# Side-chain replacements in a minibinder against a DUF6314 protein

The target was a bacterial DUF6314 domain-containing protein.

Target sequence: MSLIGNIFNILKGTWNLQRTITGKQQATASGQGEFLEKSPHHLEYHENMTVQFPEVEHVFSAKKSYLFELHGDAISVFFNEDEPRFFHRFQLENRMTASTLHSCLPDIYKTNYLFQAPNRFTIIHNVTGHQKQYTSETLYTRHFYFSNVLSPDVQA

Starting binder sequence: SEAEARRRQRALRREVRRELRRGDRGDPEEARRRAIRIVGRALAEHPEDFAGFGPGSANRPSPDPFDLNAIVDELA

This is the structural model for those sequences.
């Protein structure tokens, strides 16, 4: 099928995440994300992260959820609300990269996807606005269940 | 309770302001770091007091990270 359709299929499953946020907003985070197939053209994304801030000893939990929709030669990403709210839409610029921009003035989100391998990809957000200036880089590496026979206990 | 939450917020604001004022007479970068640590501890102990800030709050979903500096500025 299309290159974007292949990317959509590659996304399915469970991923280990490592995130670094630099700029005026600073943090590191690690955890897991999962793309659940809801239909042939819809993925529901959930992540659970442990977040660490500079100068703060305590660690925090954070969750995010998005909807990914395959349509034509593009993937659209929505905030997971009862009536999904559009975030951004991307098409491949080549076999590996996609760039897109989302404007929620005065804030601008520039998103770059780098699909390095079937088990490895990176998402970079560059965000600017009145009170925002940060870069968020998240490395996704596939979580292999046989390699990790002992799954960690899930806590609420 | 709402009253207890307001008391905690007033105490937190006083503590943050005290640290920032110490920085005015000395090292403002270090004072800022101390204020961030105070807010981080308060957030860890009573996340419900910060429902109006950052992701996962009563606000709509957002791609933004939680911003401790913004909370310090609001409390100052």
């Amino acid at each position: 099928m299309s290159l974007i359709g292949n990317i959509f299929n590659i996304l399915k499953g469970t991923w280990n995440l490592q995130r670094t946020i630099t700029g005026k907003q600073q943090a590191t985070a690690s955890g897991q994300g999962e793309f659940l197939e809801k239909s042939p053209h819809h993925l529901e994304y959930h992540e659970n992260m442990t977040v660490q801030f500079p100068e703060v000893e305590h660690v925090f939990s954070a969750k995010k959820s998005y909807l990914f929709e395959l349509h034509g030669d593009a993937i659209s990403v929505f905030f997971n609300e009862d009536e999904p709210r559009f975030f951004h839409r991307f098409q491949l610029e080549n076999r590996m990269t996609a760039s897109t921009l989302h404007s929620c003035l005065p804030d601008i989100y520039k998103t770059n996807y780098l699909f390095q391998a079937p088990n490895r990809f990176t998402i970079i957000h560059n965000v600017t606005g009145h009170q925002k200036q940060y870069t968020s880089e998240t490395l996704y590496t596939r979580h292999f269940y046989f390699s990790n026979v002992l799954s960690p206990d899930v806590q609420a | 309770s709402e009253a207890e939450a307001r008391r905690r917020q007033r105490a937190l604001r006083r503590e943050v302001r005290r640290e920032l004022r110490r920085g005015d007479r000395g090292d403002p970068e270090e004072a800022r770091r101390r204020a961030i640590r105070i807010v981080g501890r308060a957030l860890a102990e009573h996340p419900e007091d910060f429902a109006g800030f950052g992701p996962g709050s009563a606000n709509r979903p957002s791609p933004d990270p939680f911003d401790l500096n913004a909370i310090v500025d609001e409390l100052a």

Every structure and every effect on binding described here was computed, not measured.

## Candidate 1: L68→V and N69→Q

Two replacements in the binder's third helix, L68→V and N69→Q, gave a large predicted loss against the starting design. L68 had rested against target F53, while N69 only grazed target K24. The candidate could not be placed reliably on the target, so its new contacts were unknown. The shorter valine may have fallen short of the aromatic ring, though glutamine's share was not separated.

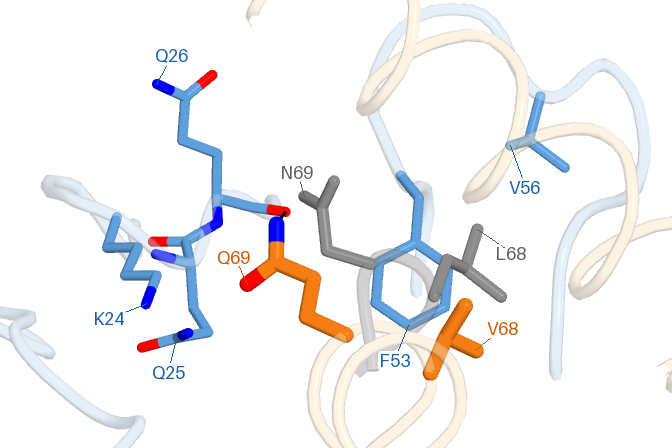
L68→V and N69→Q near target K24, Q25, F53 and V56, with old side chains gray, new ones orange and target residues blue. Each close-up shows one of several predicted models, with close polar atoms joined by dashes; the text counts only contacts that most of the models share.

## Candidate 2: P65→T and L68→T

Threonine at both binder positions was predicted to impair binding severely, and no dependable binding mode emerged. P65, in the loop preceding helix 3, had lain against target I21 and Y134. Losing proline's ring may have loosened that loop, while T68 offered target F53 a smaller, more polar partner.

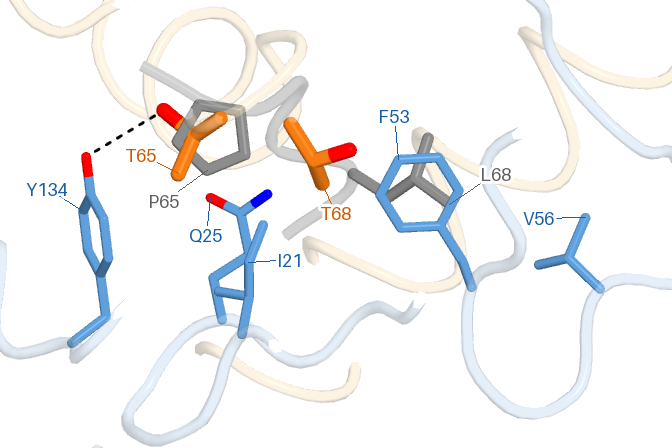
P65→T and L68→T with target I21, Q25, F53, V56 and Y134.

## Candidate 3: A44→S and F66→W

With A44→S and F66→W, the binder came out behind in the prediction. A44 in helix 2 had touched target H58, and F66 in the loop had met target F53. The new arrangement was uncertain, but either an added hydroxyl or a wider ring could have disturbed a close fit.

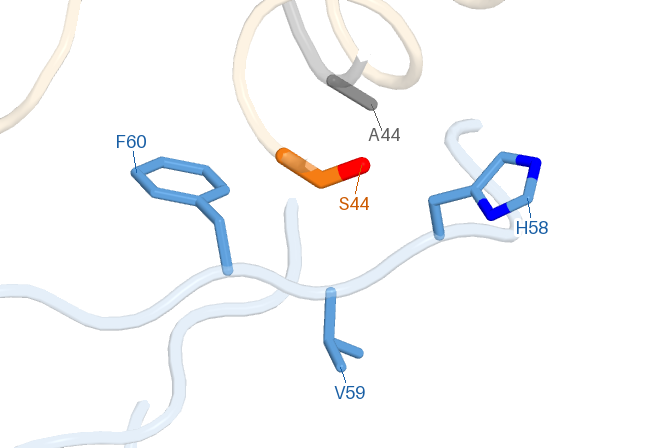
A44→S beside target H58, V59 and F60.

## Candidate 4: R37→Y and P65→Y

Combining R37→Y with P65→Y was expected to reduce affinity sharply, and left the binder's position unresolved. R37 in helix 2 had formed a salt bridge with target E55, which uncharged tyrosine cannot reproduce. The other tyrosine may have been too bulky for proline's place against target I21 and Y134.

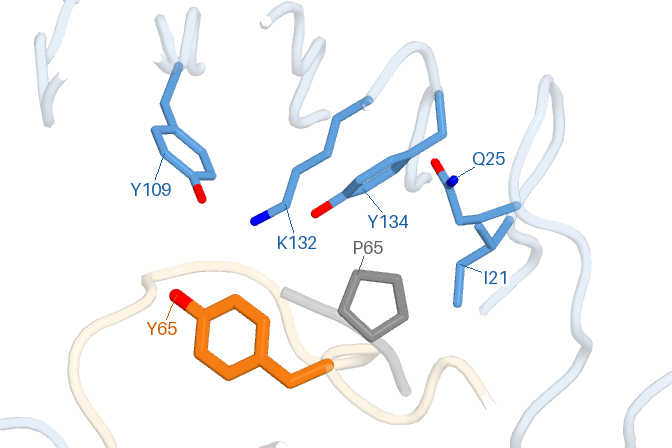
P65→Y among target I21, Q25, Y109, K132 and Y134.

## Candidate 5: L43→I and F66→Y

L43→I and F66→Y made a much poorer predicted binder, with no trustworthy docking. L43 in helix 2 had leaned on target F60, and F66 on target F53. Both replacements were conservative, and the old contacts did not explain so large an effect, although isoleucine's branching near the backbone can be awkward in a helix.

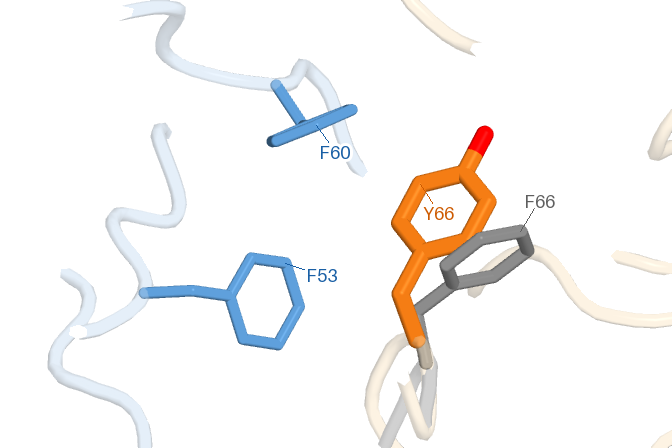
F66→Y near target F53 and F60.

## Candidate 6: P63→S, D64→W and F66→N

These three loop replacements brought a heavy predicted loss. Binder P63 had nestled against target F79, F87 and Y109, with a backbone hydrogen bond to target K64. Binder D64 had hydrogen-bonded to target Y109 and Y134 and paired with the charge of target K132. No reliable complex was obtained. Exchanging two nonpolar rings for polar groups, and a small acid for a bulky indole, plausibly upset several interactions at once.

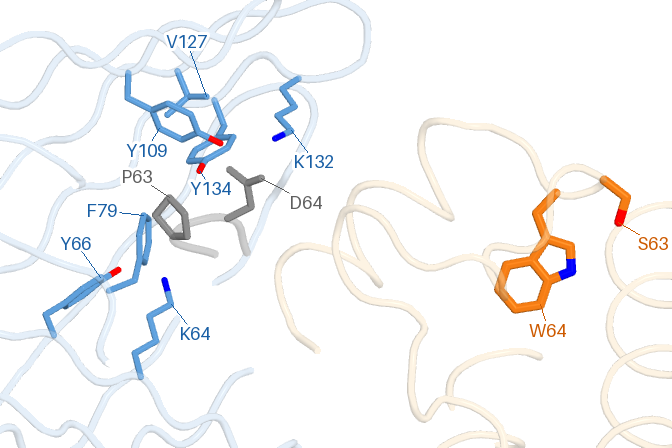
P63→S and D64→W, laid onto the earlier design's pose, with target K64, Y66, F79, Y109, K132 and Y134.

## Candidate 7: I36→W and R60→K

The pair I36→W and R60→K was predicted to impair binding, and its placement was doubtful. I36 in helix 2 had only brushed target P54 and V56, so there was no clear pocket for tryptophan to fill. Binder R60, in the loop, had sat against the like-charged target R85, and lysine would have preserved any repulsion.

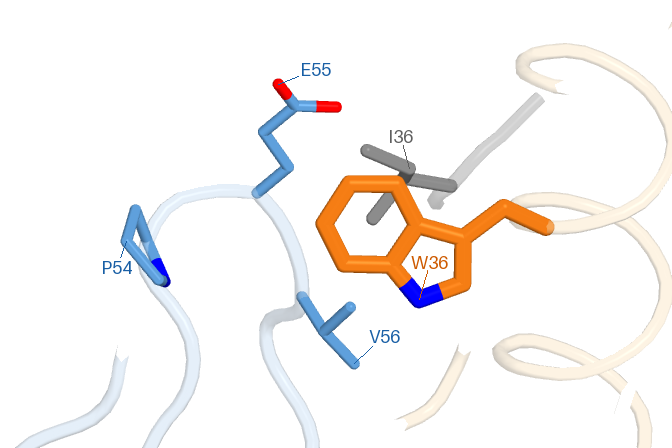
I36→W beside target P54, E55 and V56.

## Candidate 8: L43→W, P61→R and P63→S

This triple replacement fell far behind in the prediction, without a credible binding geometry. Binder P61 had touched target F79 and E81 and made a backbone hydrogen bond to target R85. Removing both P61 and P63 probably freed the loop and brought another positive charge near R85. The effect of tryptophan at binder position 43, facing target F60, could not be separated.

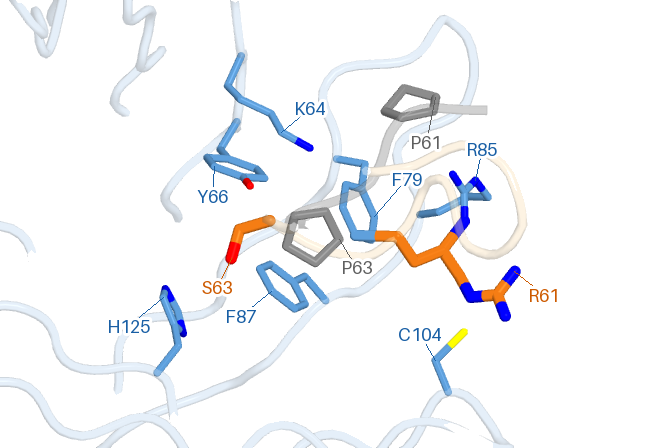
P61→R and P63→S with target K64, Y66, F79, R85 and F87.

## Candidate 9: R33→Y and L43→F

A large predicted loss followed R33→Y and L43→F, both in helix 2. R33 had lain along target E55, and L43 against target F60. Tyrosine removed a positive charge near the acid, and phenylalanine changed the shape of a hydrophobic contact. With the binder's position unsettled, neither could be singled out.

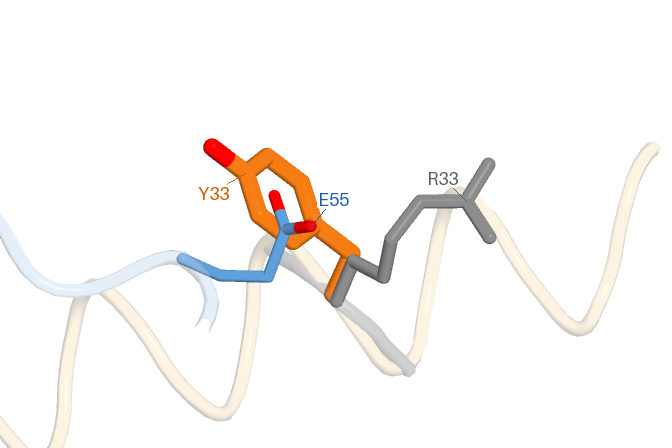
R33→Y, laid onto the earlier design's pose, beside target E55.

## Candidate 10: I36→V, G40→V and A44→I

Together, these helix 2 replacements were expected to reduce affinity greatly, and no convincing complex resulted. Binder G40 had skimmed target V56 and F60, and A44 had met target H58. Small residues can let a helix approach closely, so the branched replacements may have pushed it away. Valine also shortened binder I36, whose contact had been marginal.

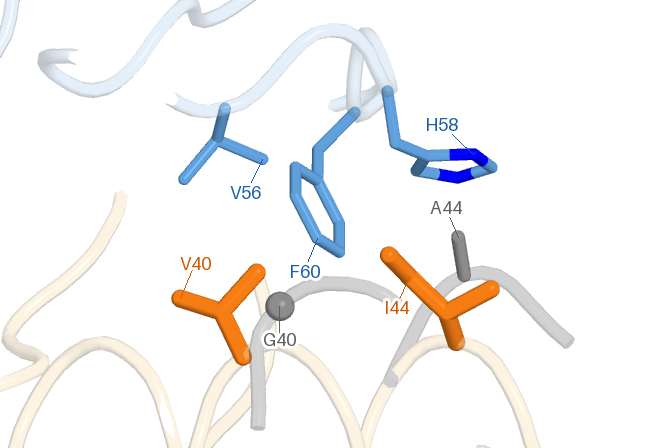
G40→V and A44→I facing target V56, H58 and F60.

## Candidate 11: S62→F and P65→E

S62→F with P65→E yielded a poorer predicted binder whose contacts could not be read with confidence. In the loop, S62 had made only glancing contact with target K64, Y66 and F79. Phenylalanine might have crowded that spot, while glutamate put a charge where proline had covered target I21 and Y134.

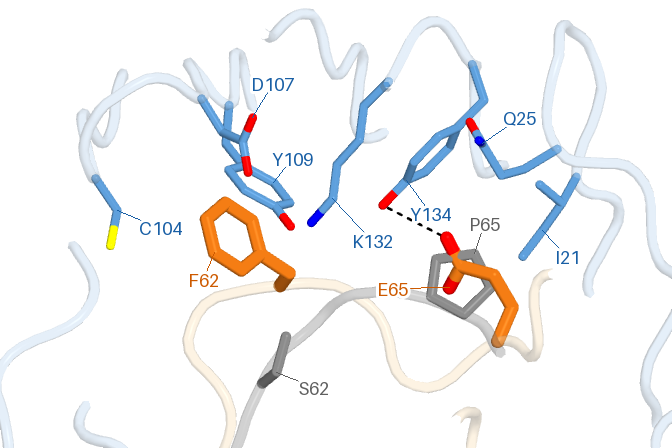
S62→F and P65→E with target I21, Q25, Y109, K132 and Y134.

## Candidate 12: R60→W and L68→V

The binder carrying R60→W and L68→V came out far behind in the prediction, again without a dependable placement. Tryptophan removed the positive charge beside target R85 but added bulk. Valine shortened the side chain facing target F53, as in candidate 1, which strengthened the suspicion that binder position 68 needed reach. The starting design remained the current lead.

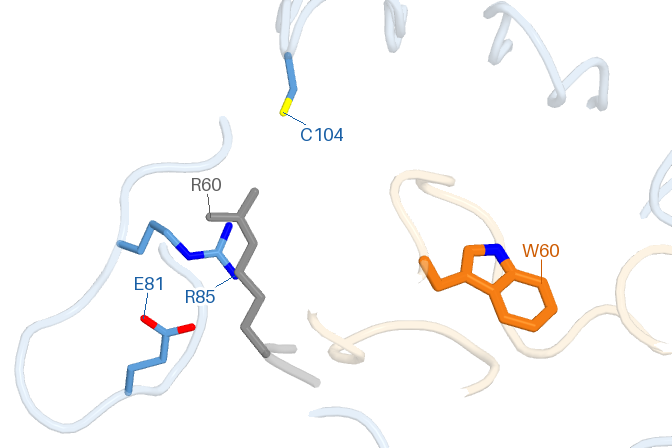
R60→W, laid onto the earlier design's pose, near target E81, R85 and C104.

## Candidate 13: R33→K, F66→I and L68→F

R33→K, F66→I and L68→F were predicted to improve binding, and this candidate became the current lead. Binder K33 still met target E55, and I66 still met target F53. Where L68 had reached only F53, F68 spanned target F53, V56 and F60. That broader hydrophobic contact was the likeliest explanation, though it was not tested alone. The gain came despite binder P63 losing contact with target F87, and binder D64 keeping only its hydrogen bond to target Y109.

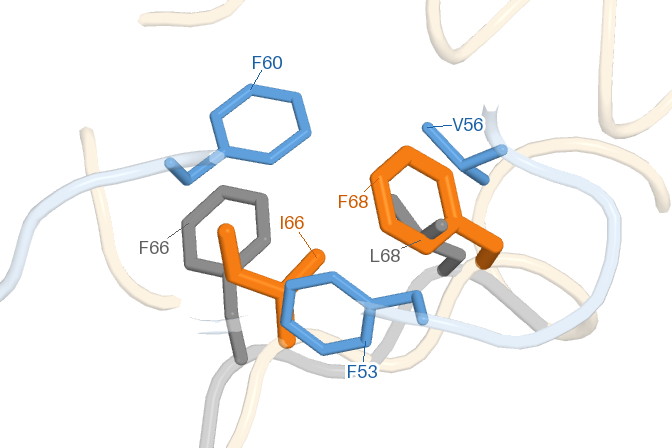
F66→I and L68→F with target F53, V56 and F60.

## Candidate 14: A5→S and N59→K

Adding A5→S in helix 1 and N59→K in the loop produced a predicted gain, and both were carried into the current lead. Neither position touched the target consistently before or after, so the contacts did not account for the result.

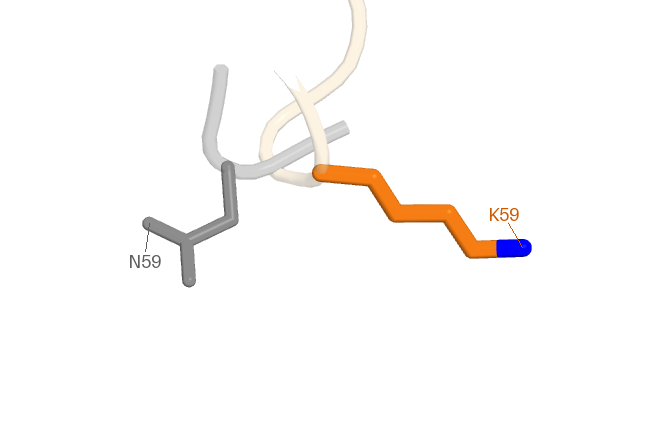
N59→K, with no target residue close enough to be drawn.

## Candidate 15: L43→W and A58→P

Relative to the current lead, L43→W and A58→P were expected to reduce affinity, and were not kept. Binder W43 lay against target F60 just as leucine had, gaining no new partner. Binder position 58 had no lasting target contact in either form. The contacts left the loss unexplained, although proline might have constrained the loop unfavorably.

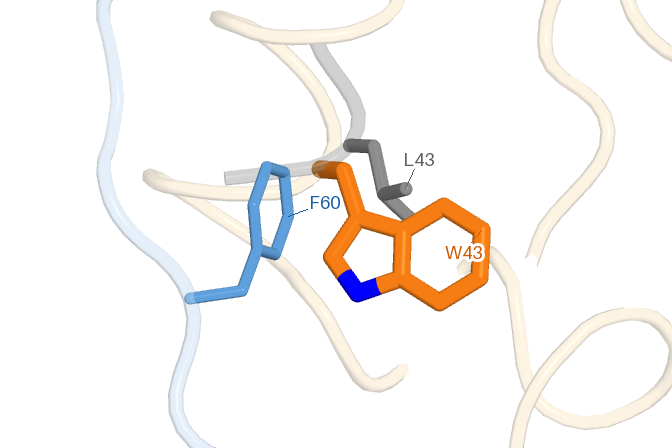
L43→W beside target F60.

## Candidate 16: E4→A, L43→W and D64→G

These replacements left predicted binding about the same, and the current lead stood. Binder position 4 made no steady contact, and W43 again met target F60. G64 gave up aspartate's hydrogen bonds to target Y109 and Y134 and its salt bridge to target K132. Binder P63 also lost its hydrogen bond to target K64 and its contact with Y109.

In exchange, binder I66 reached target F60, and binder D67 formed a salt bridge with target K24. These additions may have offset the losses. Evidently D64 was dispensable and W43 tolerable in this combination.

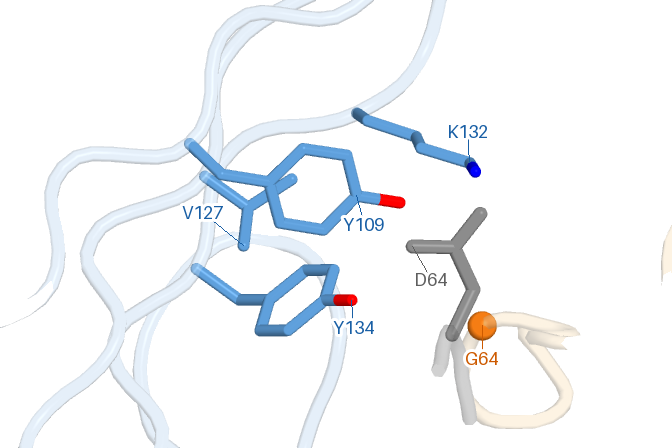
D64→G with target Y109, V127, K132 and Y134.

## Candidate 17: R60→E and I66→R

With R60→E and I66→R, the binder came out ahead in the prediction and became the current lead. Binder E60 made no steady target contact, so any benefit there probably came from removing the repulsion with target R85 without adding bulk. Binder R66 kept the contact with target F53; arginine can lay its long chain or flat charged end against an aromatic ring. Binder D67 also gained a salt bridge to target K24. The two replacements shared the credit.

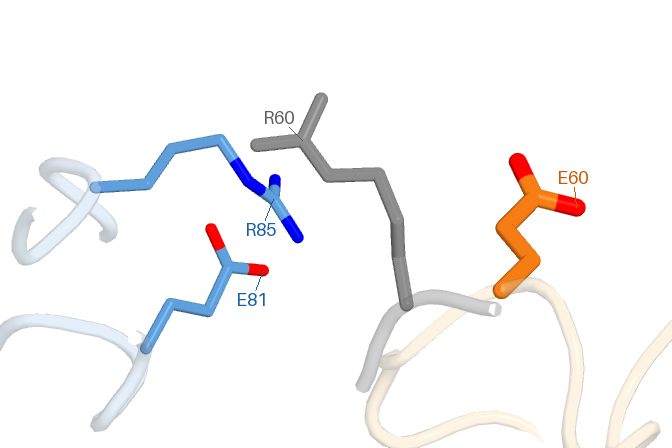
R60→E near target E81 and R85.

## Candidate 18: D64→Y and P65→Q

D64→Y and P65→Q caused a steep predicted loss, with no reliable pose, and were dropped. In the current lead, D64 had bonded to target Y109, K132 and Y134, and P65 had fitted against target I21, Q25 and Y134. Since glycine had been tolerated at position 64, tyrosine's bulk or the missing proline seemed likelier causes than the lost charge alone.

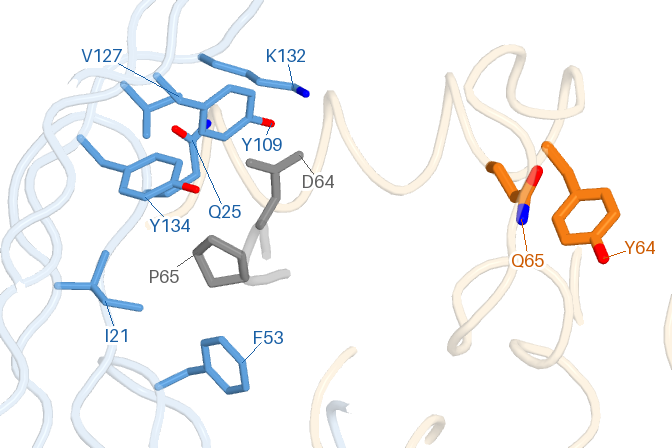
D64→Y and P65→Q, laid onto the earlier design's pose, with target I21, Q25, Y109, K132 and Y134.

## Candidate 19: R37→I and P63→A

R37→I with P63→A was predicted to impair binding greatly, and the current lead was retained. Isoleucine could not make R37's salt bridge to target E55. Alanine lacked the ring that had met target F79 and Y109 and perhaps oriented the backbone toward target K64. The binder's location became uncertain, and either replacement could have been responsible.

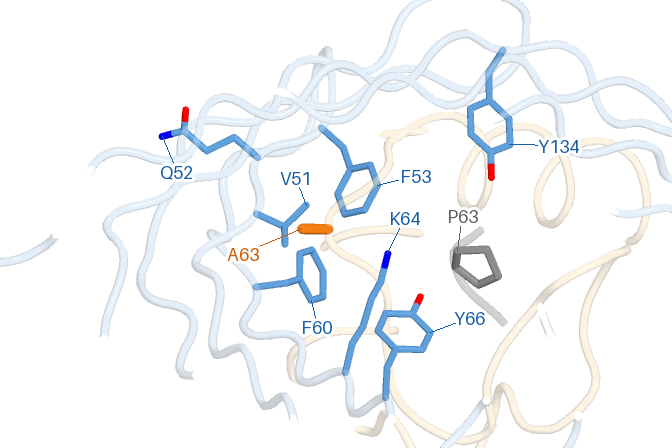
P63→A, laid onto the earlier design's pose, with target F53, F60, K64, Y66 and Y134.

## The final design

Candidate 17 was the best overall, a far better predicted binder than the start, with a confidently modelled interface. Its net replacements were A5→S, R33→K, N59→K, R60→E, F66→R and L68→F.

Final binder sequence: SEAESRRRQRALRREVRRELRRGDRGDPEEARKRAIRIVGRALAEHPEDFAGFGPGSAKEPSPDPRDFNAIVDELA

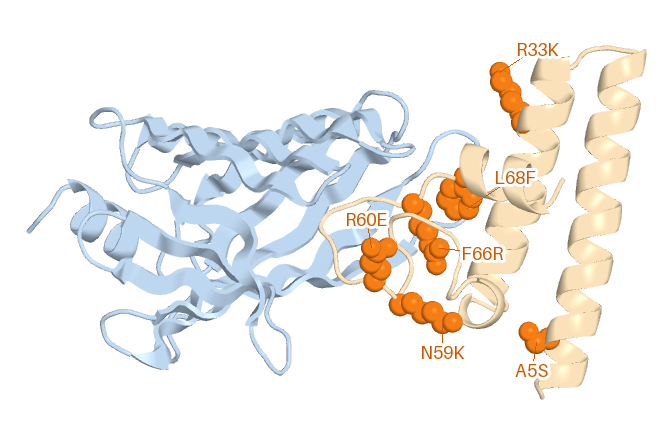
The final complex, with the target pale blue, the binder pale orange and side chains that differ from the start as orange spheres.

## What this target wants from a binder

The predictions favored broad hydrophobic coverage of target F53, V56 and F60, supplied by binder F68 with L43 alongside. Candidates with valine or threonine at position 68 fared badly. Binder position 66 accepted isoleucine or arginine against target F53, so an aromatic ring was not required there.

In the binder's loop, the predictions favored keeping P61, P63 and P65, which met target E81, F79, Y109, I21 and Y134 and supplied backbone hydrogen bonds to target R85 and K64. Every candidate that replaced one of these prolines lost ground. Acidic binder residues D64 and D67 complemented target K132 and K24, although D64 could be traded for glycine in one combination. Large aromatics at position 64 accompanied heavy predicted losses.

On helix 2, the favored pattern was positive side chains at binder positions 33 and 37 facing target E55, with small residues at 40 and 44 near target V56, H58 and F60. At binder position 60, the predictions favored glutamate over a positive or bulky group beside target R85. Because every candidate combined replacements, these preferences remained inferences about individual positions.